The target is a DUF7225 domain-containing protein from Eubacteriales, possibly just one domain of it. Its site combines loops, a strand and neighbouring helices.

Target sequence: MLRKTILEQVEETFADCKIGTLLSRREIIEAVHLRHNTNRSSIIPSGYCYNITNQGKQQSQGMDQFYIFEYISRNTYKYLGKHFPYSGAVYHKPKGSQNEYLVGFWKNGVFEPKSE

Starting antibody Fv: VH: QVQLVQSGAEVKKPGASVKVSCKASGYTDNERYASWVRQAPGQGIEWMGWIQTIYGFTNYAQKVQGRVTMTTDRSTSTAYMDLRSLRSDDTAVYYCAREYKVKDKKTGSYYYMQVWGQGTTVTVSS VL: DVVMTQSPLSLPVTLGQPASISCRSSQSLLDSDGNNRLNWFQQRPGQSPRRLIYKASNRDSGVPDRFSGSGSGTDFTLKISRVEAEDVGFYYCMQDYIAPYTFGGGTKVEIK

Predicted starting complex, target first:
């Protein structure tokens, strides 16, 4: 029996969540921990956002890679659920940096990386 | 089957707070949301927000953000809406609605059953 | 926020005749599961709101079959096939596609 990935655990935890719900970082972490007993430090909400990337790489969606939230601010995430037809810019914000770098755009659920 | 009874009418002065309760008859573990709307005299329905009953996640309408707190108490099957810093334009009938995840025996699909409270009149006057 | 626009504001009807109420959203309400997240509510004079229709076309429990909903995407209709005296009141559409949930301005149905 395969262990669920943290992404799958987040998906299950918020399966009944209404689209547009505003959640704090702590609320997301605690809900996943309470449901799946996962180490809190392993739960990184910004890693599951349509519009921000931890790795500076382009966004993609598939069976094993999908997004769940929209990043609003450090302590505010909006639940959208997987396969939301998101439109908007995607930024990379390096840890500890004040700067954000444009990576590309979603157009109605299809990601288009920035040229260059 | 499930019935909701809200607390009685309130008369308040500007700047005060009001806490409206919404008690469900009977307990069910399939409740998922408690929602609040209001209706000013002669006006349409305005959504105020909801609380997710499992984890306590809330979402508030922008117009009341920062002045409203929604909570639940599972032990009494009661939802609460606390509205602070009242103004005259907060005069309204406040309704709660509670949503239950139910399986349709015919189709096997889930839907949310809604039950509504009778309303609570809040009057804010100087 | 998703803006919901209803028409007409007032709908005088003759008993036994059909009635039709229109609702338009500022964006598509079609979700990834193929459901249109549009609801219709009835509010009789002096009463709490009551949901009639969910997911654009599904009647809620206990709702008479003279009520039907249709439409997709941004344009939706509530129909009453034969208006009865008890149908007097206000009717509201509401989207539950994305929070914050928003209502239409309402339609007053009255017997002429």
């Amino acid at each position: 029996m395969l262990r669920k990935t943290i992404l799958e655990q987040v998906e299950e935890t918020f399966a009944d969540c209404k689209i547009g719900t505003l959640l704090s970082r702590r609320e997301i972490i605690e809900a996943v921990h309470l449901r799946h007993n996962t180490n809190r430090s392993s739960i990184i909400p910004s890693g599951y956002c349509y519009n921000i990337t931890n790795q500076g790489k382009q966004q993609s969606q598939g069976m094993d890679q999908f997004y769940i939230f929209e990043y609003i601010s450090r302590n505010t995430y909006k639940y959208l659920g997987k396969h939301f037809p998101y439109s908007g810019a995607v930024y990379h914000k390096p840890k500890g940096s004040q700067n954000e770098y444009l990576v590309g755009f979603w157009k109605n659920g299809v990601f288009e990386p920035k040229s260059e | 089957q499930v019935q909701l009874v809200q607390s009685g009418a309130e008369v308040k002065k500007p700047g005060a707070s009001v806490k409206v309760s919404c008690k469900a008859s009977g307990y069910t573990d399939n409740e998922r949301y408690a929602s609040w709307v209001r209706q000013a005299p002669g006006q349409g329905i305005e959504w105020m927000g909801w609380i997710q009953t499992i984890y306590g996640f809330t979402n508030y309408a922008q117009k009341v953000q920062g002045r409203v707190t929604m909570t639940t108490d599972r032990s009494t099957s009661t939802a609460y809406m606390d509205l602070r810093s009242l103004r005259s334009d907060d005069t309204a009938v406040y309704y709660c609605a509670r949503e239950y995840k139910v399986k349709d025996k015919k189709t096997g699909s889930y839907y949310y059953m809604q039950v509504w409270g009778q309303g609570t009149t809040v009057t804010v006057s100087s | 926020d998703v803006v919901m626009t209803q028409s007409p504001l007032s709908l005088p009807v003759t008993l036994g005749q059909p009635a039709s109420i229109s609702c338009r959203s500022s964006q598509s309400l079609l979700d990834s599961d193929g459901n249109n997240r549009l609801n219709w509510f009835q509010q009789r004079p002096g009463q709490s709101p009551r949901r009639l229709i969910y997911k654009a076309s599904n009647r809620d429990s206990g709702v008479p079959d003279r009520f039907s909903g249709s439409g997709s995407g941004t344009d939706f209709t509530l129909k009453i096939s034969r208006v009865e005296a008890e149908d007097v009141g206000f009717y509201y559409c509401m989207q539950d596609y994305i929070a914050p949930y928003t209502f239409g301005g309402g339609t007053k149905v009255e017997i002429k």

Binder residues carry H: (heavy chain) or L: (light chain), while target residues have no prefix. Numbering is sequential along each chain. All structures and binding outcomes here are computed rather than measured. Each trial is compared with the template, the best design so far, and its swaps are carried forward only where stated.

Problem: H:N59, in CDR-H2, hydrogen-bonds to the G20 backbone. Is H:N59G likely to harm binding?

Solution: Yes, the predicted harm is large, and no reliable pose emerges. Glycine removes the bonding amide and may also loosen the loop.

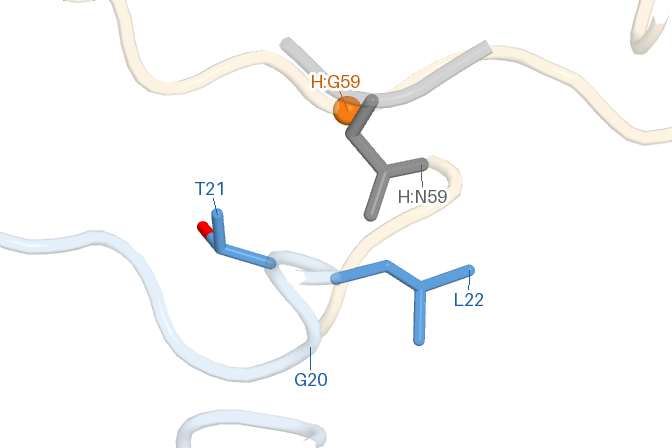
H:N59G near G20, T21 and L22, with the old side chain gray, the new one orange and target residues blue. Dashes in these pictures mark polar contacts in a single prediction; only those that persist from model to model count as bonds in the text.

Problem: H:G56 has no steady contact, H:Y112 grazes D16, and in CDR-L3, L:I98 rests on I19 and L:Y101 on K18. Do H:G56S, H:Y112S, L:I98S and L:Y101F together make a worse binder?

Solution: Yes, a far worse one in the model, with no trustworthy pose. Lost hydrophobic contact with I19 could contribute, but no swap is isolated.

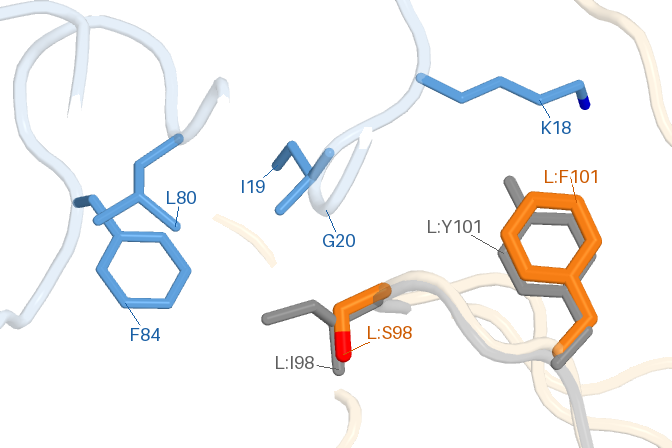
L:I98S and L:Y101F near K18, I19 and F84, overlaid on the earlier pose.

Problem: H:Y55, in CDR-H2, lies against the helical residues T13 and A31. Is H:Y55S a gain or a loss?

Solution: Seemingly a large loss, as the prediction cannot place the binder with confidence. Serine is probably too small to cover this surface.

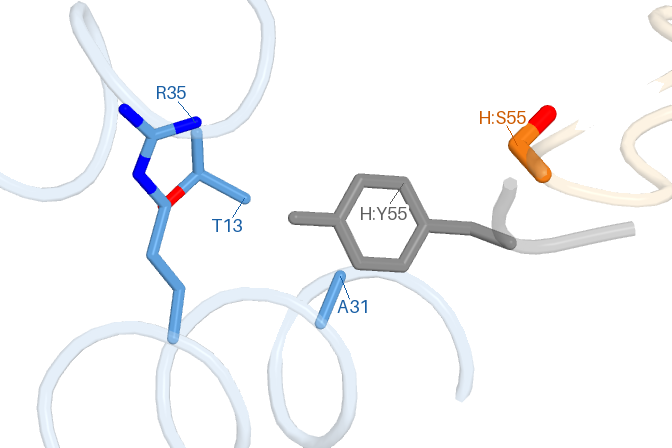
H:Y55S near T13, A31 and R35.

Problem: H:D29 makes no lasting contact, H:Y112 brushes D16, L:S32 skims K82 and H83, and L:Y101 leans on K18. True or false: combining H:D29S, H:Y112W, L:S32H and L:Y101L weakens binding.

Solution: False; predicted binding is tighter, and this becomes the template. H:W112 now presses on D16 and L:H32 on H83, while H:S29 and L:L101 have no steady partner. The larger rings may add useful contact, though the credit cannot be divided.

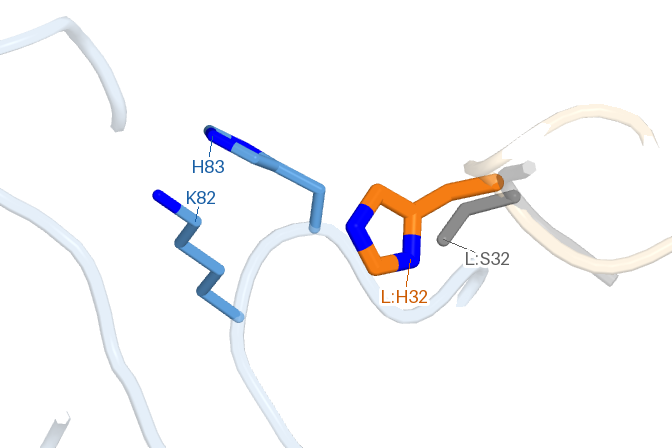
L:S32H near K82 and H83.

Problem: H:W50, in CDR-H2, sits against K18. Is H:W50D likely to be harmful?

Solution: No, it is likely beneficial, and joins the template. Aspartate keeps the contact and forms a salt bridge with K18, replacing the one from H:E99. H:N59 shifts its hydrogen bond from G20 to T21, L:Y97 meets I19 and L:L101 reaches K18, while H:F57 leaves E27. A well-placed negative charge apparently suits this lysine better than a bulky ring.

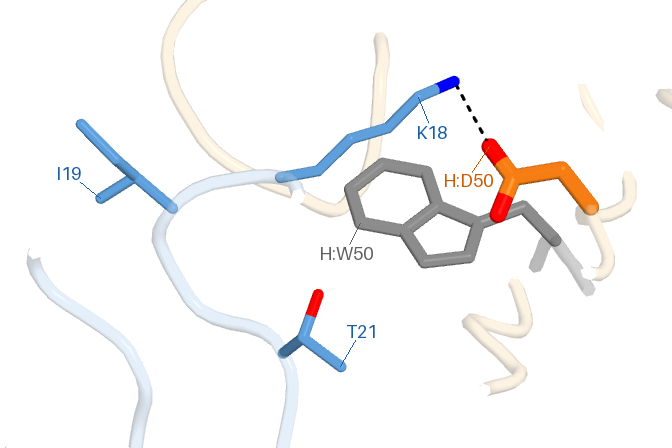
H:W50D near K18, I19 and T21.

Problem: H:Y55 now covers T13, A31 and L34. Is the binder worse after H:Y55I?

Solution: Yes, it is predicted to bind far worse, without a dependable pose. Hydrophobicity alone seems insufficient, perhaps because branched isoleucine lacks tyrosine's reach and flat face.

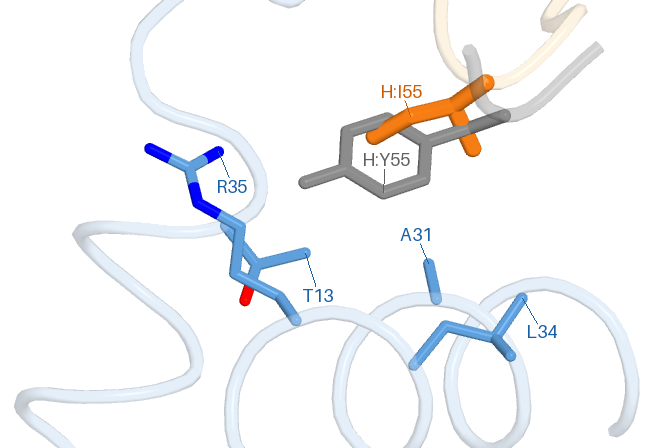
H:Y55I near T13, A31, L34 and R35.

Problem: H:Y33, in CDR-H1, hydrogen-bonds to the D16 backbone and lies along K18. H:S35 grazes K18, H:I54 grazes L34, and H:Y55 covers T13, A31 and L34. Are H:Y33L, H:S35A, H:I54L and H:Y55F together a gain or a loss?

Solution: Seemingly a heavy loss in computed binding. H:L33 loses the hydrogen bond and hardly reaches K18, H:A35 and H:L54 make no steady contact, and H:F55 misses L34. The H:D50 salt bridge also disappears. Disruption around K18 is a plausible cause, though the swaps are confounded.

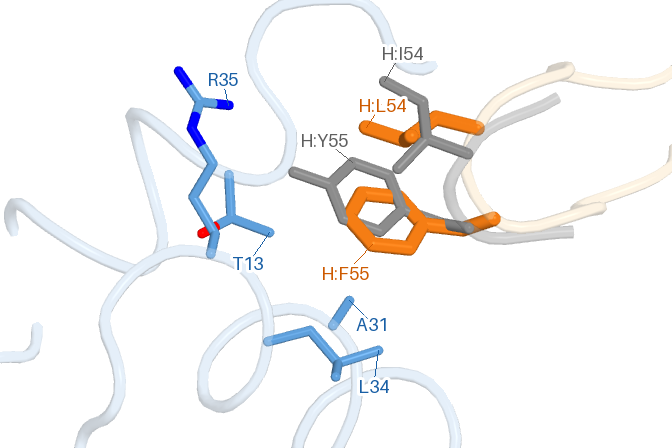
H:Y55F and H:I54L near T13, A31, L34 and R35.

Problem: L:I98 rests on I19. True or false: the L:I98V variant binds less tightly than the template.

Solution: False; predicted binding is roughly equal, and isoleucine stays. Valine still meets I19, so the extra carbon appears dispensable.

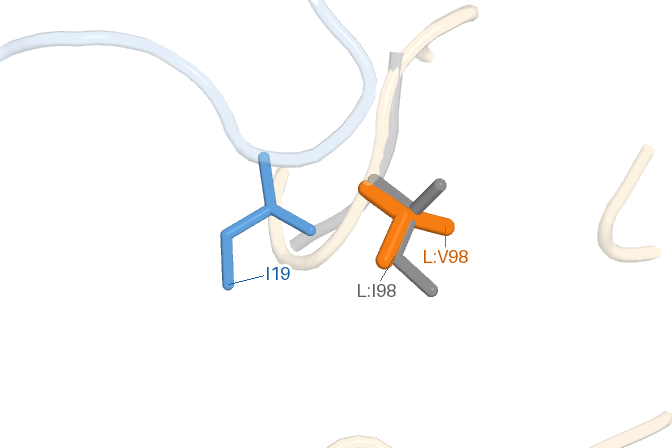
L:I98V beside I19.

Problem: H:Y33 bonds to the D16 backbone and flanks K18. Is H:Y33R likely to hurt binding?

Solution: Yes, it is likely harmful. Arginine keeps both contacts but puts a positive charge beside K18, and the H:D50 salt bridge is lost. H:K101 gains a salt bridge with D16, which apparently cannot offset the repulsion.

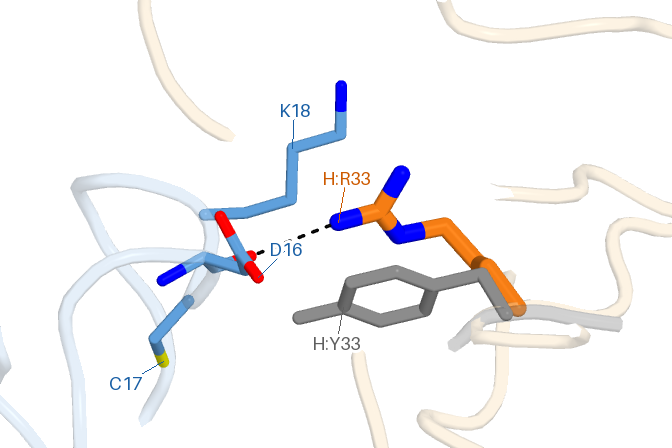
H:Y33R near D16, C17 and K18.

Problem: H:Y55 spans T13, A31 and L34. Is the binder worse after H:Y55F alone?

Solution: Yes, it is modelled to bind worse. Phenylalanine retains all three contacts and adds R35, so the contacts do not explain the drop. The missing hydroxyl presumably matters.

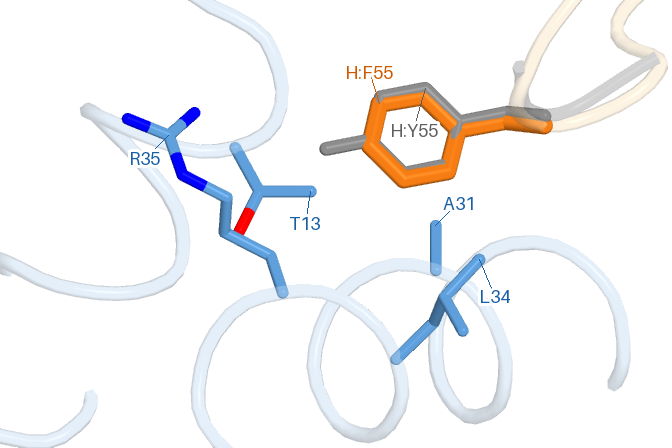
H:Y55F near T13, A31, L34 and R35.

Problem: H:Y33 touches both the D16 backbone and K18. Would you call H:Y33N a gain or a loss?

Solution: Seemingly a large loss in predicted binding. Asparagine makes no bond to D16 and only skims K18, while H:D50 loses K18 altogether and H:R32 stops packing against D16. Tyrosine's length and ring may help organise this whole cluster.

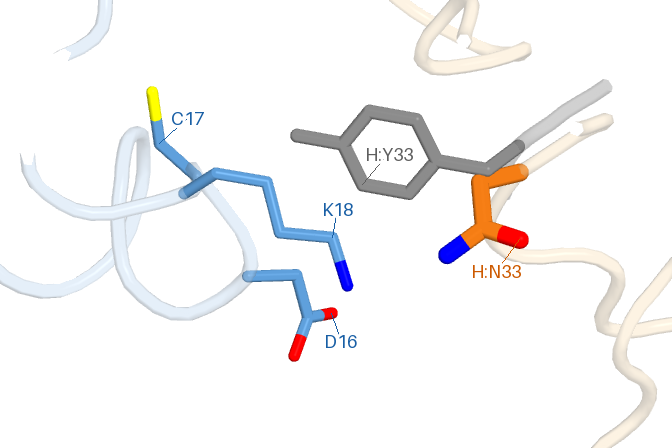
H:Y33N near D16, C17 and K18.

Problem: L:H32, in CDR-L1, leans on H83. True or false: reverting it with L:H32S weakens binding.

Solution: False; computed binding is about equal, and the template keeps histidine. Serine also touches H83 and hydrogen-bonds to the K82 backbone. This suggests that histidine was not the main source of the earlier four-swap gain.

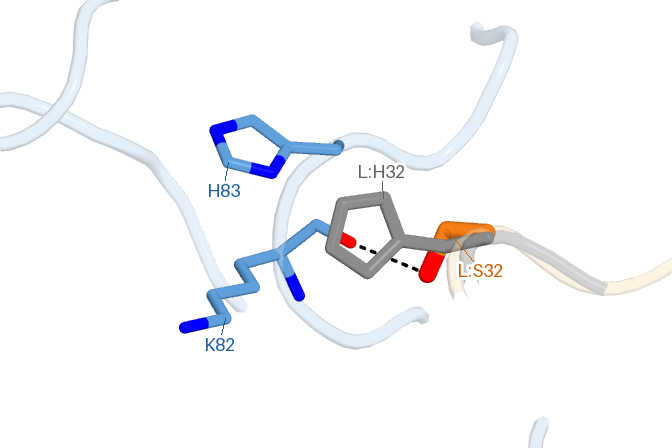
L:H32S near K82 and H83.

Problem: H:Y33 engages D16 and K18, H:Y55 the helices, L:H32 H83, and L:I98 I19. Is combining H:Y33D, H:Y55N, L:H32V and L:I98M likely to be harmful?

Solution: Yes, the predicted damage is severe, leaving no credible pose. Removing both tyrosines is the likeliest cause, since each has resisted replacement on its own.

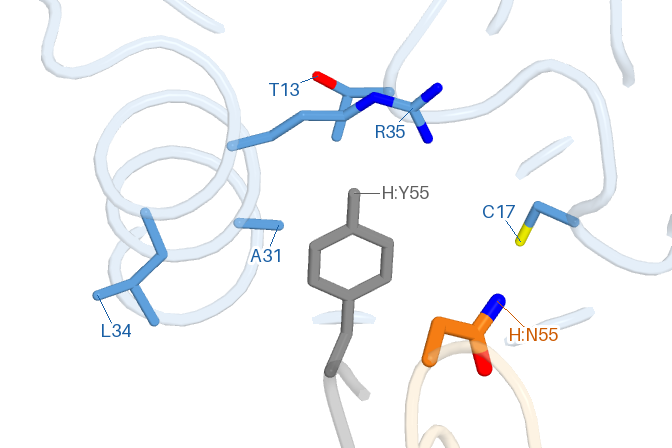
H:Y55N near T13, A31, L34 and R35.

Problem: H:D50 forms a salt bridge with K18, L:H32 touches H83, L:N35 has no steady partner, and L:L101 rests on K18. Is the binder worse after H:D50W, L:H32G, L:N35D and L:L101Q?

Solution: Yes, much worse by prediction. H:W50 lies on K18 and T21, and H:E99 regains its salt bridge, but H:N59 loses its bond to T21. L:G32 and L:Q101 only brush their partners, and L:D35 finds none. Undoing the favourable aspartate probably accounts for part of the drop.

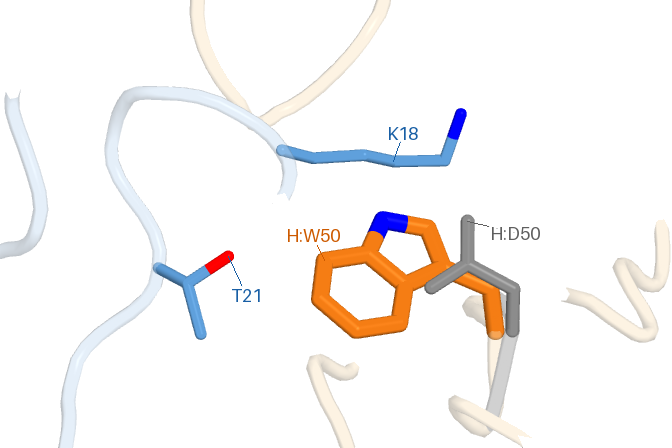
H:D50W near K18 and T21.

Problem: H:D50 and L:L101 contact K18, H:F57 nestles among F14, C17, L23 and A31, and L:Y97 touches I19. Are H:D50R, H:F57W, L:Y97E and L:L101Y together a gain or a loss?

Solution: Seemingly a large loss, with no convincing predicted pose. Arginine may repel K18 and tryptophan may crowd the hydrophobic pocket, but neither is tested alone.

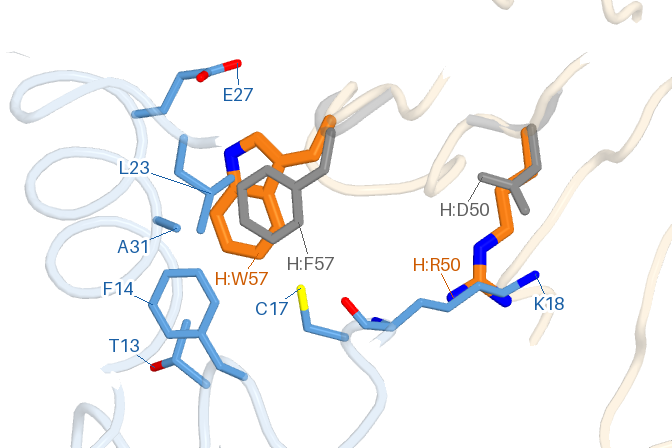
H:F57W and H:D50R near F14, K18, L23 and A31, overlaid on the earlier pose.

Problem: H:Q52, in CDR-H2, makes no steady target contact. True or false: H:Q52L binds less tightly than the template.

Solution: False; it is predicted to bind more tightly and becomes the template. Leucine settles against D16 and C17, H:Y55 gains a hydrogen bond to the T13 backbone, and L:A99 packs against G20. A nonpolar side chain probably fills a gap that glutamine leaves unused.

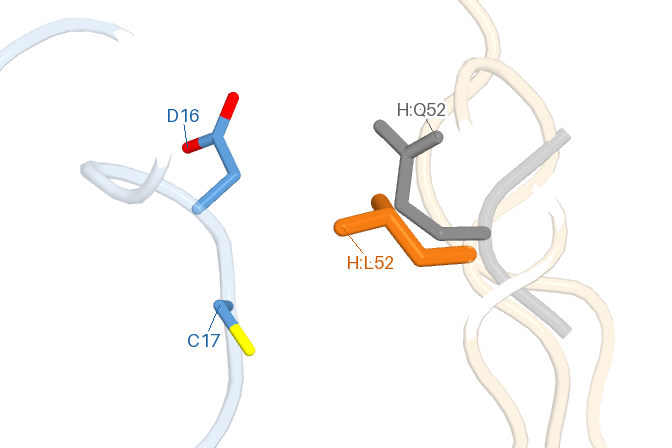
H:Q52L near D16 and C17.

Problem: L:Y97, in CDR-L3, lies against I19. Is L:Y97W likely to harm binding?

Solution: Yes, it is likely harmful. Tryptophan still touches I19 and adds no new partner, so the contacts leave the decline unexplained.

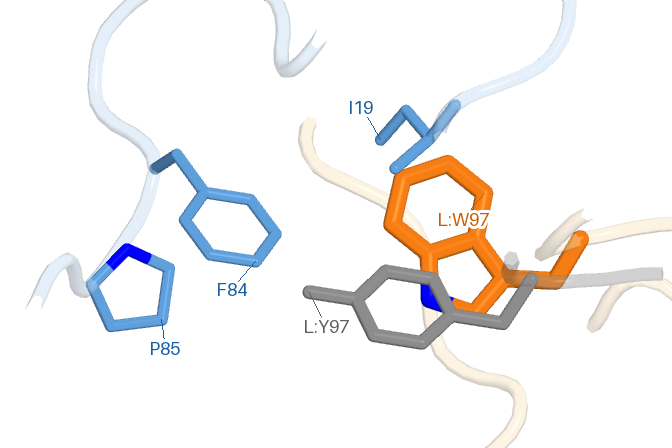
L:Y97W near I19, F84 and P85.

The best design overall carries H:D29S, H:W50D, H:Q52L, H:Y112W, L:S32H and L:Y101L. It has a confidently modelled interface and is predicted to bind far better than the start.

Final sequence: VH: QVQLVQSGAEVKKPGASVKVSCKASGYTSNERYASWVRQAPGQGIEWMGDILTIYGFTNYAQKVQGRVTMTTDRSTSTAYMDLRSLRSDDTAVYYCAREYKVKDKKTGSYYWMQVWGQGTTVTVSS VL: DVVMTQSPLSLPVTLGQPASISCRSSQSLLDHDGNNRLNWFQQRPGQSPRRLIYKASNRDSGVPDRFSGSGSGTDFTLKISRVEAEDVGFYYCMQDYIAPLTFGGGTKVEIK

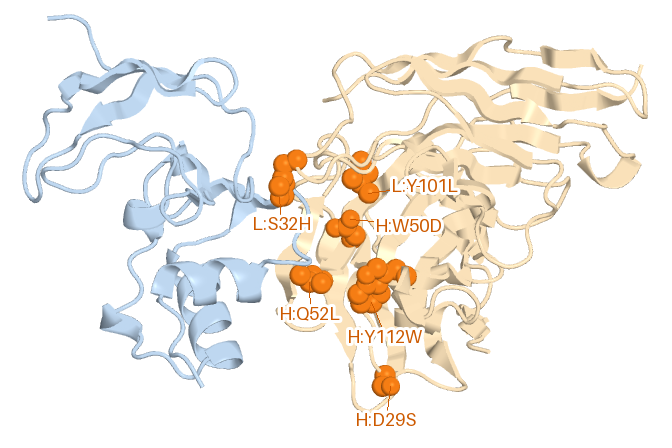
The final complex, with the target pale blue, the binder pale orange and changed side chains as orange spheres.

The predictions favour a binder that surrounds the target's D16 to T21 stretch. K18 is best served by aspartate at H:50 and tyrosine at H:33, which also bonds to the target backbone. D16 takes a salt bridge from H:R32, and leucine at H:52 covers D16 and C17. H:N59 supplies a hydrogen bond to T21, while L:A99 pairs backbone to backbone with I19.

On the helices, the models prefer tyrosine at H:55, hydroxyl included. H:F57 fills the neighbouring hydrophobic pocket, though it is never varied alone. There is more freedom at L:98, where isoleucine or valine suits I19, and at L:32, where histidine and serine do equally well.

The predictions argue against extra positive charge beside K18, replacing either heavy-chain tyrosine at H:33 or H:55, glycine at H:59, and tryptophan at H:50 or L:97.